Q: What is the target, and where does the binder sit on it?

A: The target is translation initiation factor IF-3 from Actinomycetes, possibly just one domain of it. The site is a helix face with neighbouring strands and loops. Every structure and outcome here comes from computation, so better and worse refer to predicted interfaces, not measured affinities.

Q: These are the starting sequences.

Target: MEVAPKAKPPVCKIMDYGKYRYEQDQKARAARRNQQQTVVKEQKFRPKIDDHDYETKKGNVVRFLEKGSKVKVTIMFRGREQSRPELGLNMLARLADDVADVGTVQSKPKQDGRNMTMVLGPIRKGKK

Minibinder, 81 residues: SMFVYNSRERIIEILRELRRVAPRTQRLVQEMIDLAKRVRTMRQLRRFARTLRRALDIIESQEEGVERVVRRGYVLITFIQ

Structure prediction before any mutation:
Amino acid sequence: MEVAPKAKPPVCKIMDYGKYRYEQDQKARAARRNQQQTVVKEQKFRPKIDDHDYETKKGNVVRFLEKGSKVKVTIMFRGREQSRPELGLNMLARLADDVADVGTVQSKPKQDGRNMTMVLGPIRKGKK
Amino acid sequence: SMFVYNSRERIIEILRELRRVAPRTQRLVQEMIDLAKRVRTMRQLRRFARTLRRALDIIESQEEGVERVVRRGYVLITFIQ
Repeated sequence: MEVAPKAKPPVCKIMDYGKYRYEQDQKARAARRNQQQTVVKEQKFRPKIDDHDYETKKGNVVRFLEKGSKVKVTIMFRGREQSRPELGLNMLARLADDVADVGTVQSKPKQDGRNMTMVLGPIRKGKK
Repeated sequence: SMFVYNSRERIIEILRELRRVAPRTQRLVQEMIDLAKRVRTMRQLRRFARTLRRALDIIESQEEGVERVVRRGYVLITFIQ
């Protein structure tokens, strides 16, 4: 049976109130850490992608970064394209520049067989 | 190579945007544009990127409202180095 709300916190228990605030702060920190750490999405591109397909896939990359996910960007080479790694580098540089408002390069482009991969990470404090 | 050319052209585009919005550092920005136009090789591009990083640090420290444009420059420097 509740007759009235508490008029004020217990003054003689100020240490208990501080412990309560500390525990709430620790919960908030843990929630932020868990929200940020576990998801890596992958987005694949061809080195000679048309503009419409590029914009669609860039849109996905932007959405993933805005949700706090890291994005592994993979350039898939075919045939003679493998002898032209600059095609992949140009694509990845274009993408990194286009999404610089929401993401940063966490892993530089690396060639791995027929693929070139880069990792983008979200910008932590929004768009500061 | 095509990477050197494309990188140079993007850097010049970024610097021209800075020239429009960075009133206190106009001369520095113009000097960087002039230097960027001389870049022809990957070695020259890497050397230029080091100079560009220092210039962007100065621009960011002296200007307001340039964070978005300066960030684009830092991203490209990462690819070059």

How do they meet?

A: The binder uses helices 1 and 4. Its F3 lies against target L89 and N90, while its F79 occupies a hydrophobic patch formed by target L92, A93, A96, V105, P109 and M118. Binder R10 and R72 form salt bridges with target D97, and binder R71 with target D101. Each mutant is compared with the parent sequence, meaning the best design so far.

Q: The first mutant combines F3Y and R71M. How does it fare?

A: It scores far below the starting sequence and is not kept. In the parent, F3 touches target L89 and N90, while R71 pairs with target D101 and leans on I123. The mutant has no reliable docked position. Tyrosine adds a hydroxyl and methionine removes a charge, but their effects cannot be separated here.

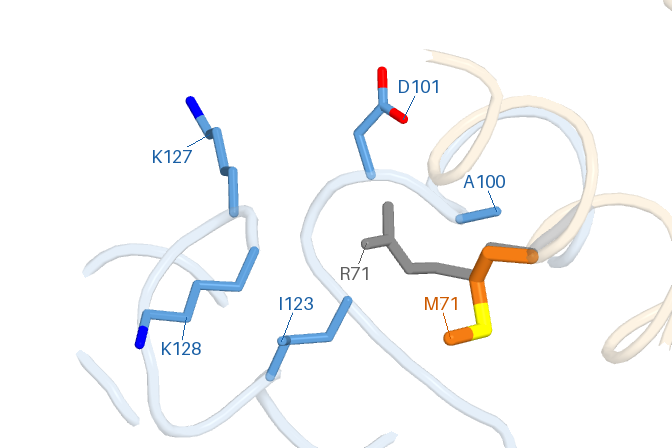
R71M laid onto the parent's pose near target A100, D101 and I123, with the old side chain gray, the new one orange and target residues blue. Each close-up shows one of several predicted models, with close polar atoms joined by dashes; a bond that most other predictions lack is treated as absent in the text.

Q: What about F3Q on its own?

A: This change is predicted to diminish binding sharply, and is dropped. The ring on helix 1 that covers target L89 and N90 becomes a flexible, polar amide, and the binder can no longer be placed with confidence. Glutamine is probably a poor partner for the leucine's nonpolar surface.

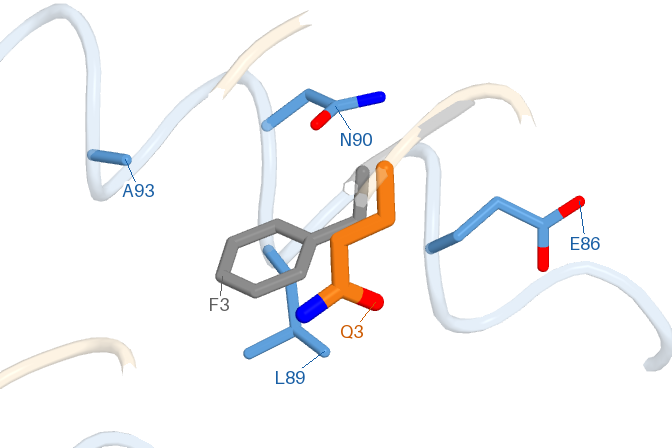
F3Q laid onto the parent's pose beside target E86, L89, N90 and A93.

Q: What does F79M do?

A: It is expected to enhance affinity greatly, and this mutant becomes the parent sequence. Near the end of helix 4, methionine touches the same target residues as phenylalanine: L92, A93, A96, V105, P109 and M118. The contacts alone therefore do not explain the gain. A slender, flexible side chain may follow this hydrophobic surface better than a rigid ring.

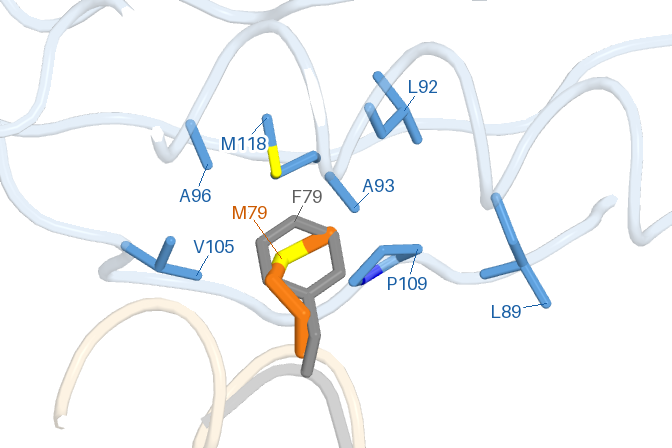
F79M among target L92, A93, A96, V105, P109 and M118.

Q: And V75F together with M79F?

A: The pair scores far below the parent sequence and is discarded. V75 rests on target A96, with M79 in the patch one helical turn along, but the mutant finds no dependable pose. Restoring F79 undoes the previous gain. Since the starting design does dock with F79, the added ring at 75 may also crowd the target helix.

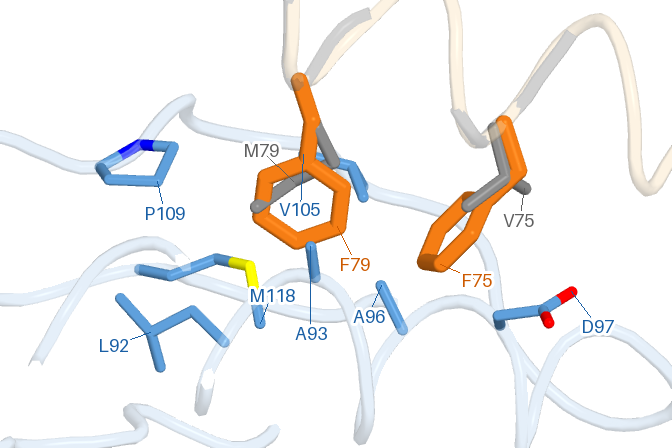
V75F and M79F laid onto the parent's pose near target L92, A93, A96, V105 and M118.

Q: How does R72F compare?

A: A large reduction in affinity is expected, so R72 stays. This arginine on helix 4 forms a salt bridge with target D97, and with phenylalanine the docking becomes uncertain. The likely cause is that a nonpolar ring can neither balance the carboxylate's charge nor donate a hydrogen bond to it.

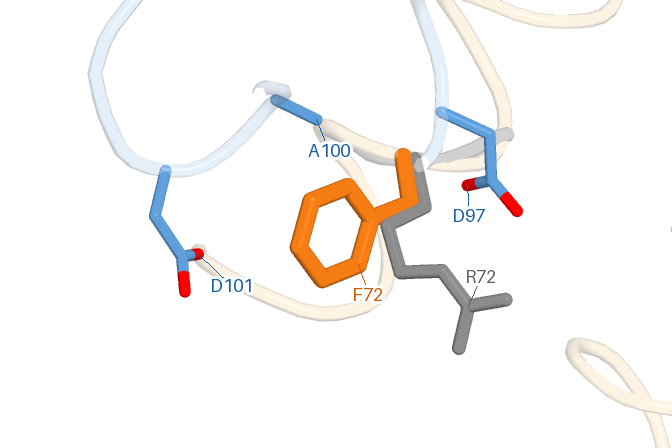
R72F laid onto the parent's pose near target D97, A100 and D101.

Q: What happens with T51P and V75T?

A: Together they are predicted to boost binding, and both enter the parent sequence. Position 51, in helix 3, makes no lasting contact with the target before or after. At 75, threonine sits against target A96 as valine does, keeping the branched shape while trading a methyl for a hydroxyl. That might suit the edge of a hydrophobic patch, but the contacts show no clear cause, and this mutant cannot credit either change alone.

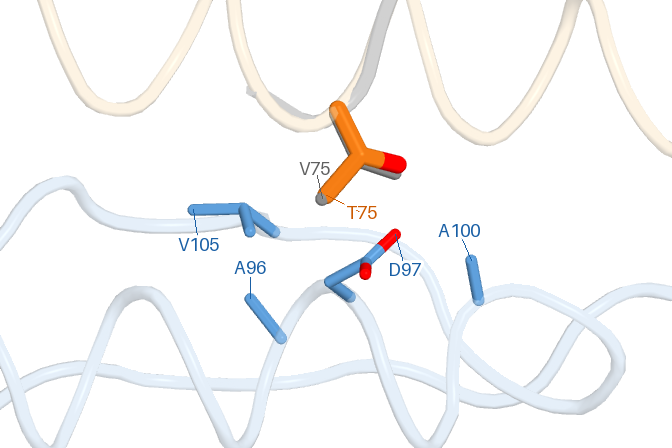
V75T near target A96, D97, A100 and V105, with the old binder laid onto the new pose.

Q: What about P51M with R71Q?

A: This mutant scores below the parent sequence and is set aside. Position 51 stays out of contact. R71's salt bridge with target D101 gives way to a glutamine that only brushes A100. Binder R68 also loses touch with D101, though binder Q81 gains a backbone hydrogen bond to target K108. Weaker engagement around D101 is a plausible cause, but neither change is isolated.

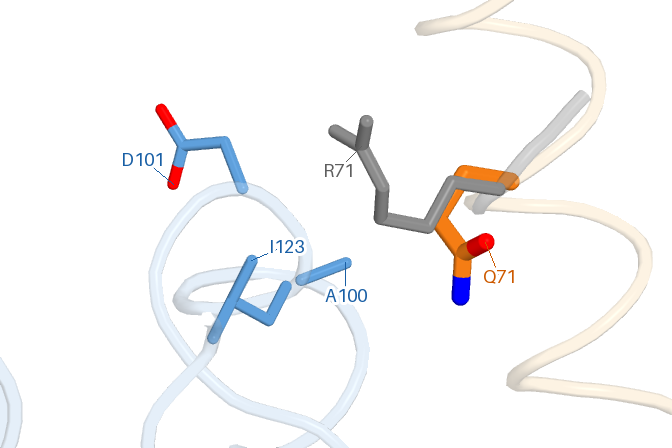
R71Q beside target A100, D101 and I123.

Q: And P51V alone?

A: It scores about level with the parent sequence, which keeps P51. The pose shifts, yet neither proline nor valine holds a contact with the target. Proline thus seems unnecessary here, which hints that V75T matters more in the earlier pair.

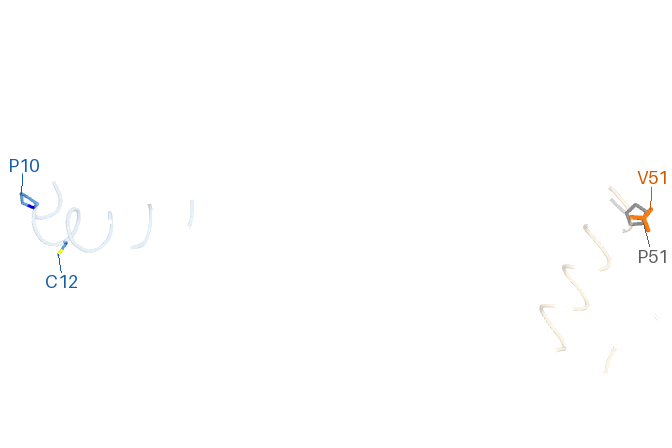
P51V on the binder, shown with target P10 and C12.

Q: What comes of R27M and R47K?

A: Predicted binding is essentially unchanged, and neither is carried forward. Position 27 in helix 2 loses its charge, while 47 in helix 3 stays positive. Neither engages the target consistently in either form, which probably explains the tolerance.

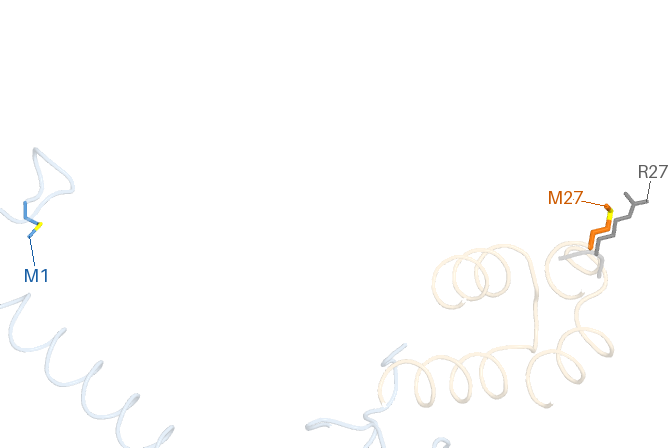
R27M on the binder, shown with target M1.

Q: How does M79W fare?

A: It is predicted to diminish binding severely, so M79 remains. Methionine nestles between the target's helix and residues V105, P109 and M118, whereas tryptophan leaves the binder without a credible placement. With phenylalanine also trailing methionine, the patch appears to favor a flexible chain over aromatic bulk.

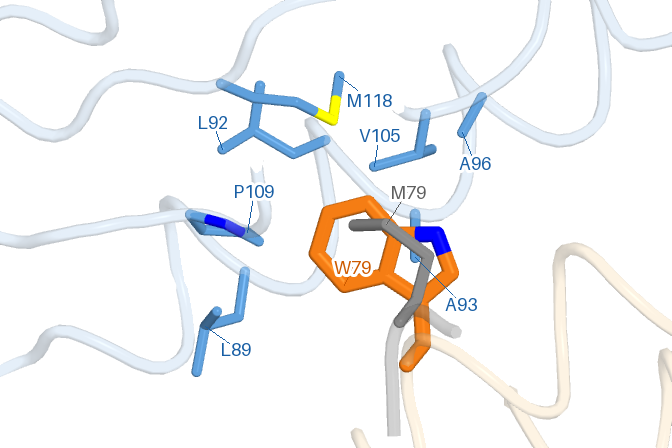
M79W shown with target L92, A93, A96, V105, P109 and M118.

Q: What if P51V is paired with T75G?

A: Affinity is expected to be much reduced, and the parent sequence stands. Position 51 again makes no lasting contact, and P51V alone is neutral, which points to T75G. Threonine rests on target A96, but glycine only grazes V105. Binder M79 also loses A96, and binder N6 loses its hydrogen bond to target N90.

Binder R71 trades its salt bridge with target D101 for contact with T104 and a hydrogen bond to the backbone of A100, while binder Q81 gains a backbone hydrogen bond to target K108. Glycine probably leaves a gap and loosens helix 4, unsettling the wider interface.

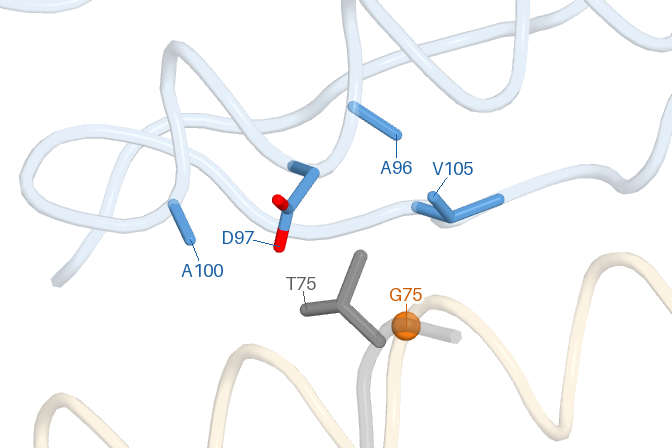
T75G near target A96, D97, A100 and V105.

Q: What does M32H do?

A: It scores much the same as the parent sequence and is not adopted. This helix 2 position has no persistent target contact with either side chain, so the more polar histidine seems to matter little to the interface.

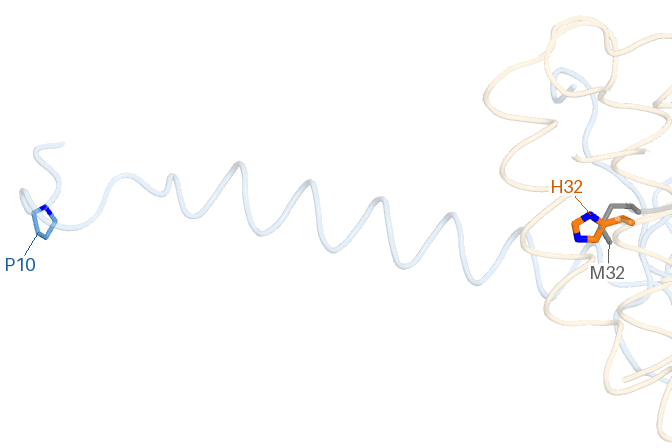
M32H on the binder, shown with target P10.

Q: And L76V?

A: This change is expected to enhance affinity, and it joins the parent sequence. Leucine on helix 4 only skims target A93 and D97, and the shorter valine has no regular contact at all. Elsewhere, binder F3 gains contact with target E86, while binder R71 loses its salt bridge with D101, so that bridge appears dispensable here. Trimming a marginal side chain may let the binder settle better, though the contacts do not establish this.

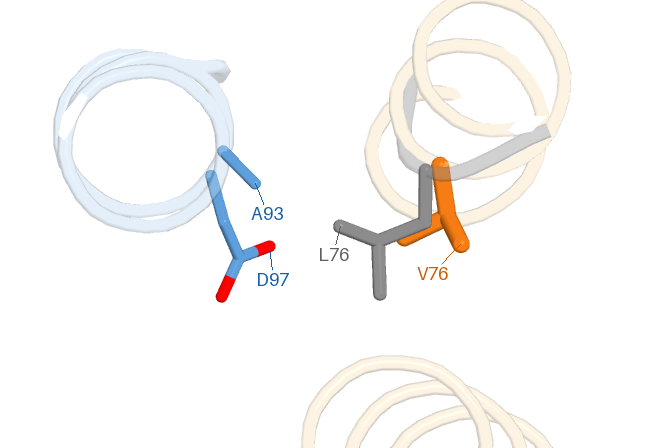
L76V near target A93 and D97.

Q: How about R10H?

A: The mutant scores far below the parent sequence and is not kept. On helix 1, R10 lies against target D97 and forms a salt bridge with it. Histidine still touches D97, but offers a hydrogen bond in place of the bridge. Binder F3 loses its packing against target E86, while binder Q81 gains a backbone hydrogen bond to K108. A shorter, mostly neutral side chain seems a poor substitute for arginine's reach and charge.

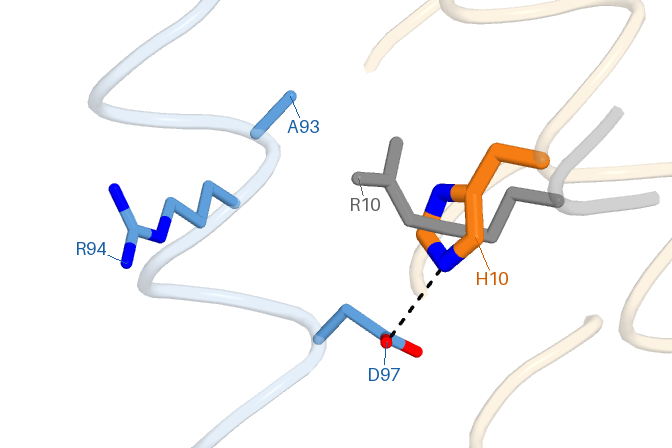
R10H beside target A93, R94 and D97.

Q: What is the outcome for F3S?

A: Binding is predicted to diminish greatly, so F3 is retained. It now lies across target E86, L89 and N90, with a backbone hydrogen bond to E86. With serine, no trustworthy pose emerges. Serine could still make a backbone bond, so the missing ring is the likelier cause, consistent with F3Q.

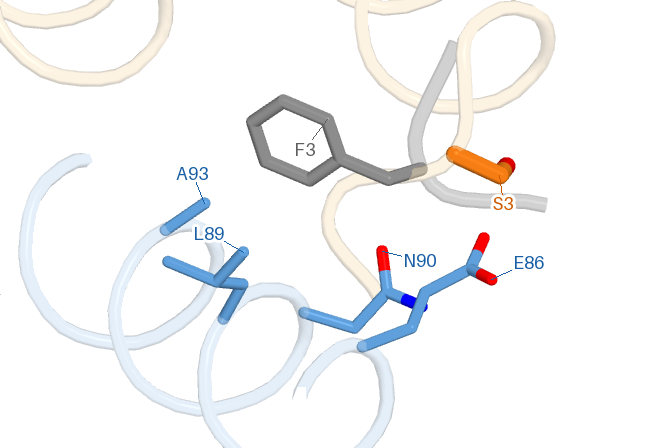
F3S laid onto the parent's pose beside target E86, L89, N90 and A93.

Q: And R10E?

A: It is expected to reduce affinity drastically, and R10 stays. The salt bridge to target D97 is no longer possible, and the binder has no well-defined position. Glutamate would put a negative charge beside another, and so probably repels the residue that arginine attracts.

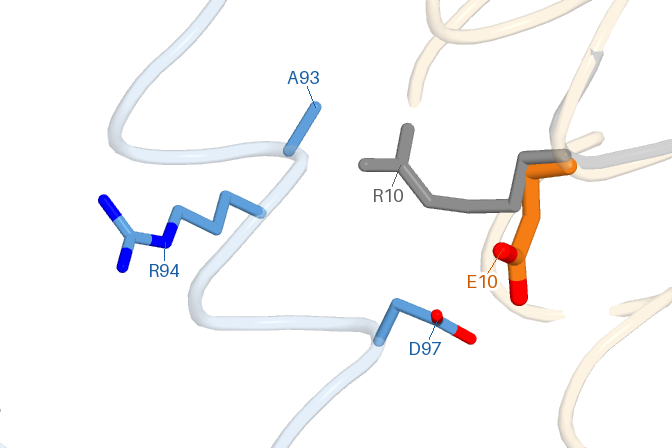
R10E laid onto the parent's pose near target A93, R94 and D97.

Q: Which design is best overall?

A: The one carrying T51P, V75T, L76V and F79M. It scores far above the start, with a confidently predicted interface.

Final sequence: SMFVYNSRERIIEILRELRRVAPRTQRLVQEMIDLAKRVRTMRQLRRFARPLRRALDIIESQEEGVERVVRRGYTVITMIQ

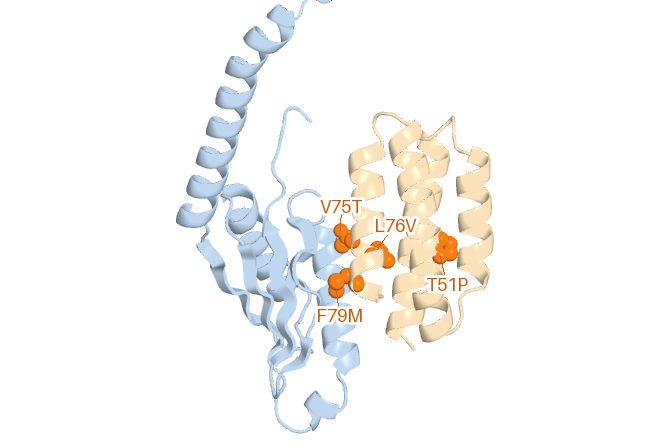
The final complex, with the target pale blue, the binder pale orange and the side chains that differ from the start as orange spheres.

Q: What does this target want from a binder?

A: The predictions favor flexible, hydrophobic methionine at binder position 79, in the patch around target L92, A96, V105 and M118, and phenylalanine at 3, across target E86, L89 and N90. They favor arginines at 10 and 72 to pair with target D97. On helix 4, they prefer a small branched residue such as threonine at 75, against target A96, and valine over leucine at 76.

Binder S1, M2 and N6 add hydrogen bonds to target E86 or N90, and binder R68, R71 and T78 add packing, though none of these is changed alone. Binder positions 27, 32, 47 and 51 appear to matter little for the substitutions tried.

The predictions argue against aromatic rings at 79, glutamine or serine at 3, glycine and probably phenylalanine at 75, and giving up either positive charge facing target D97.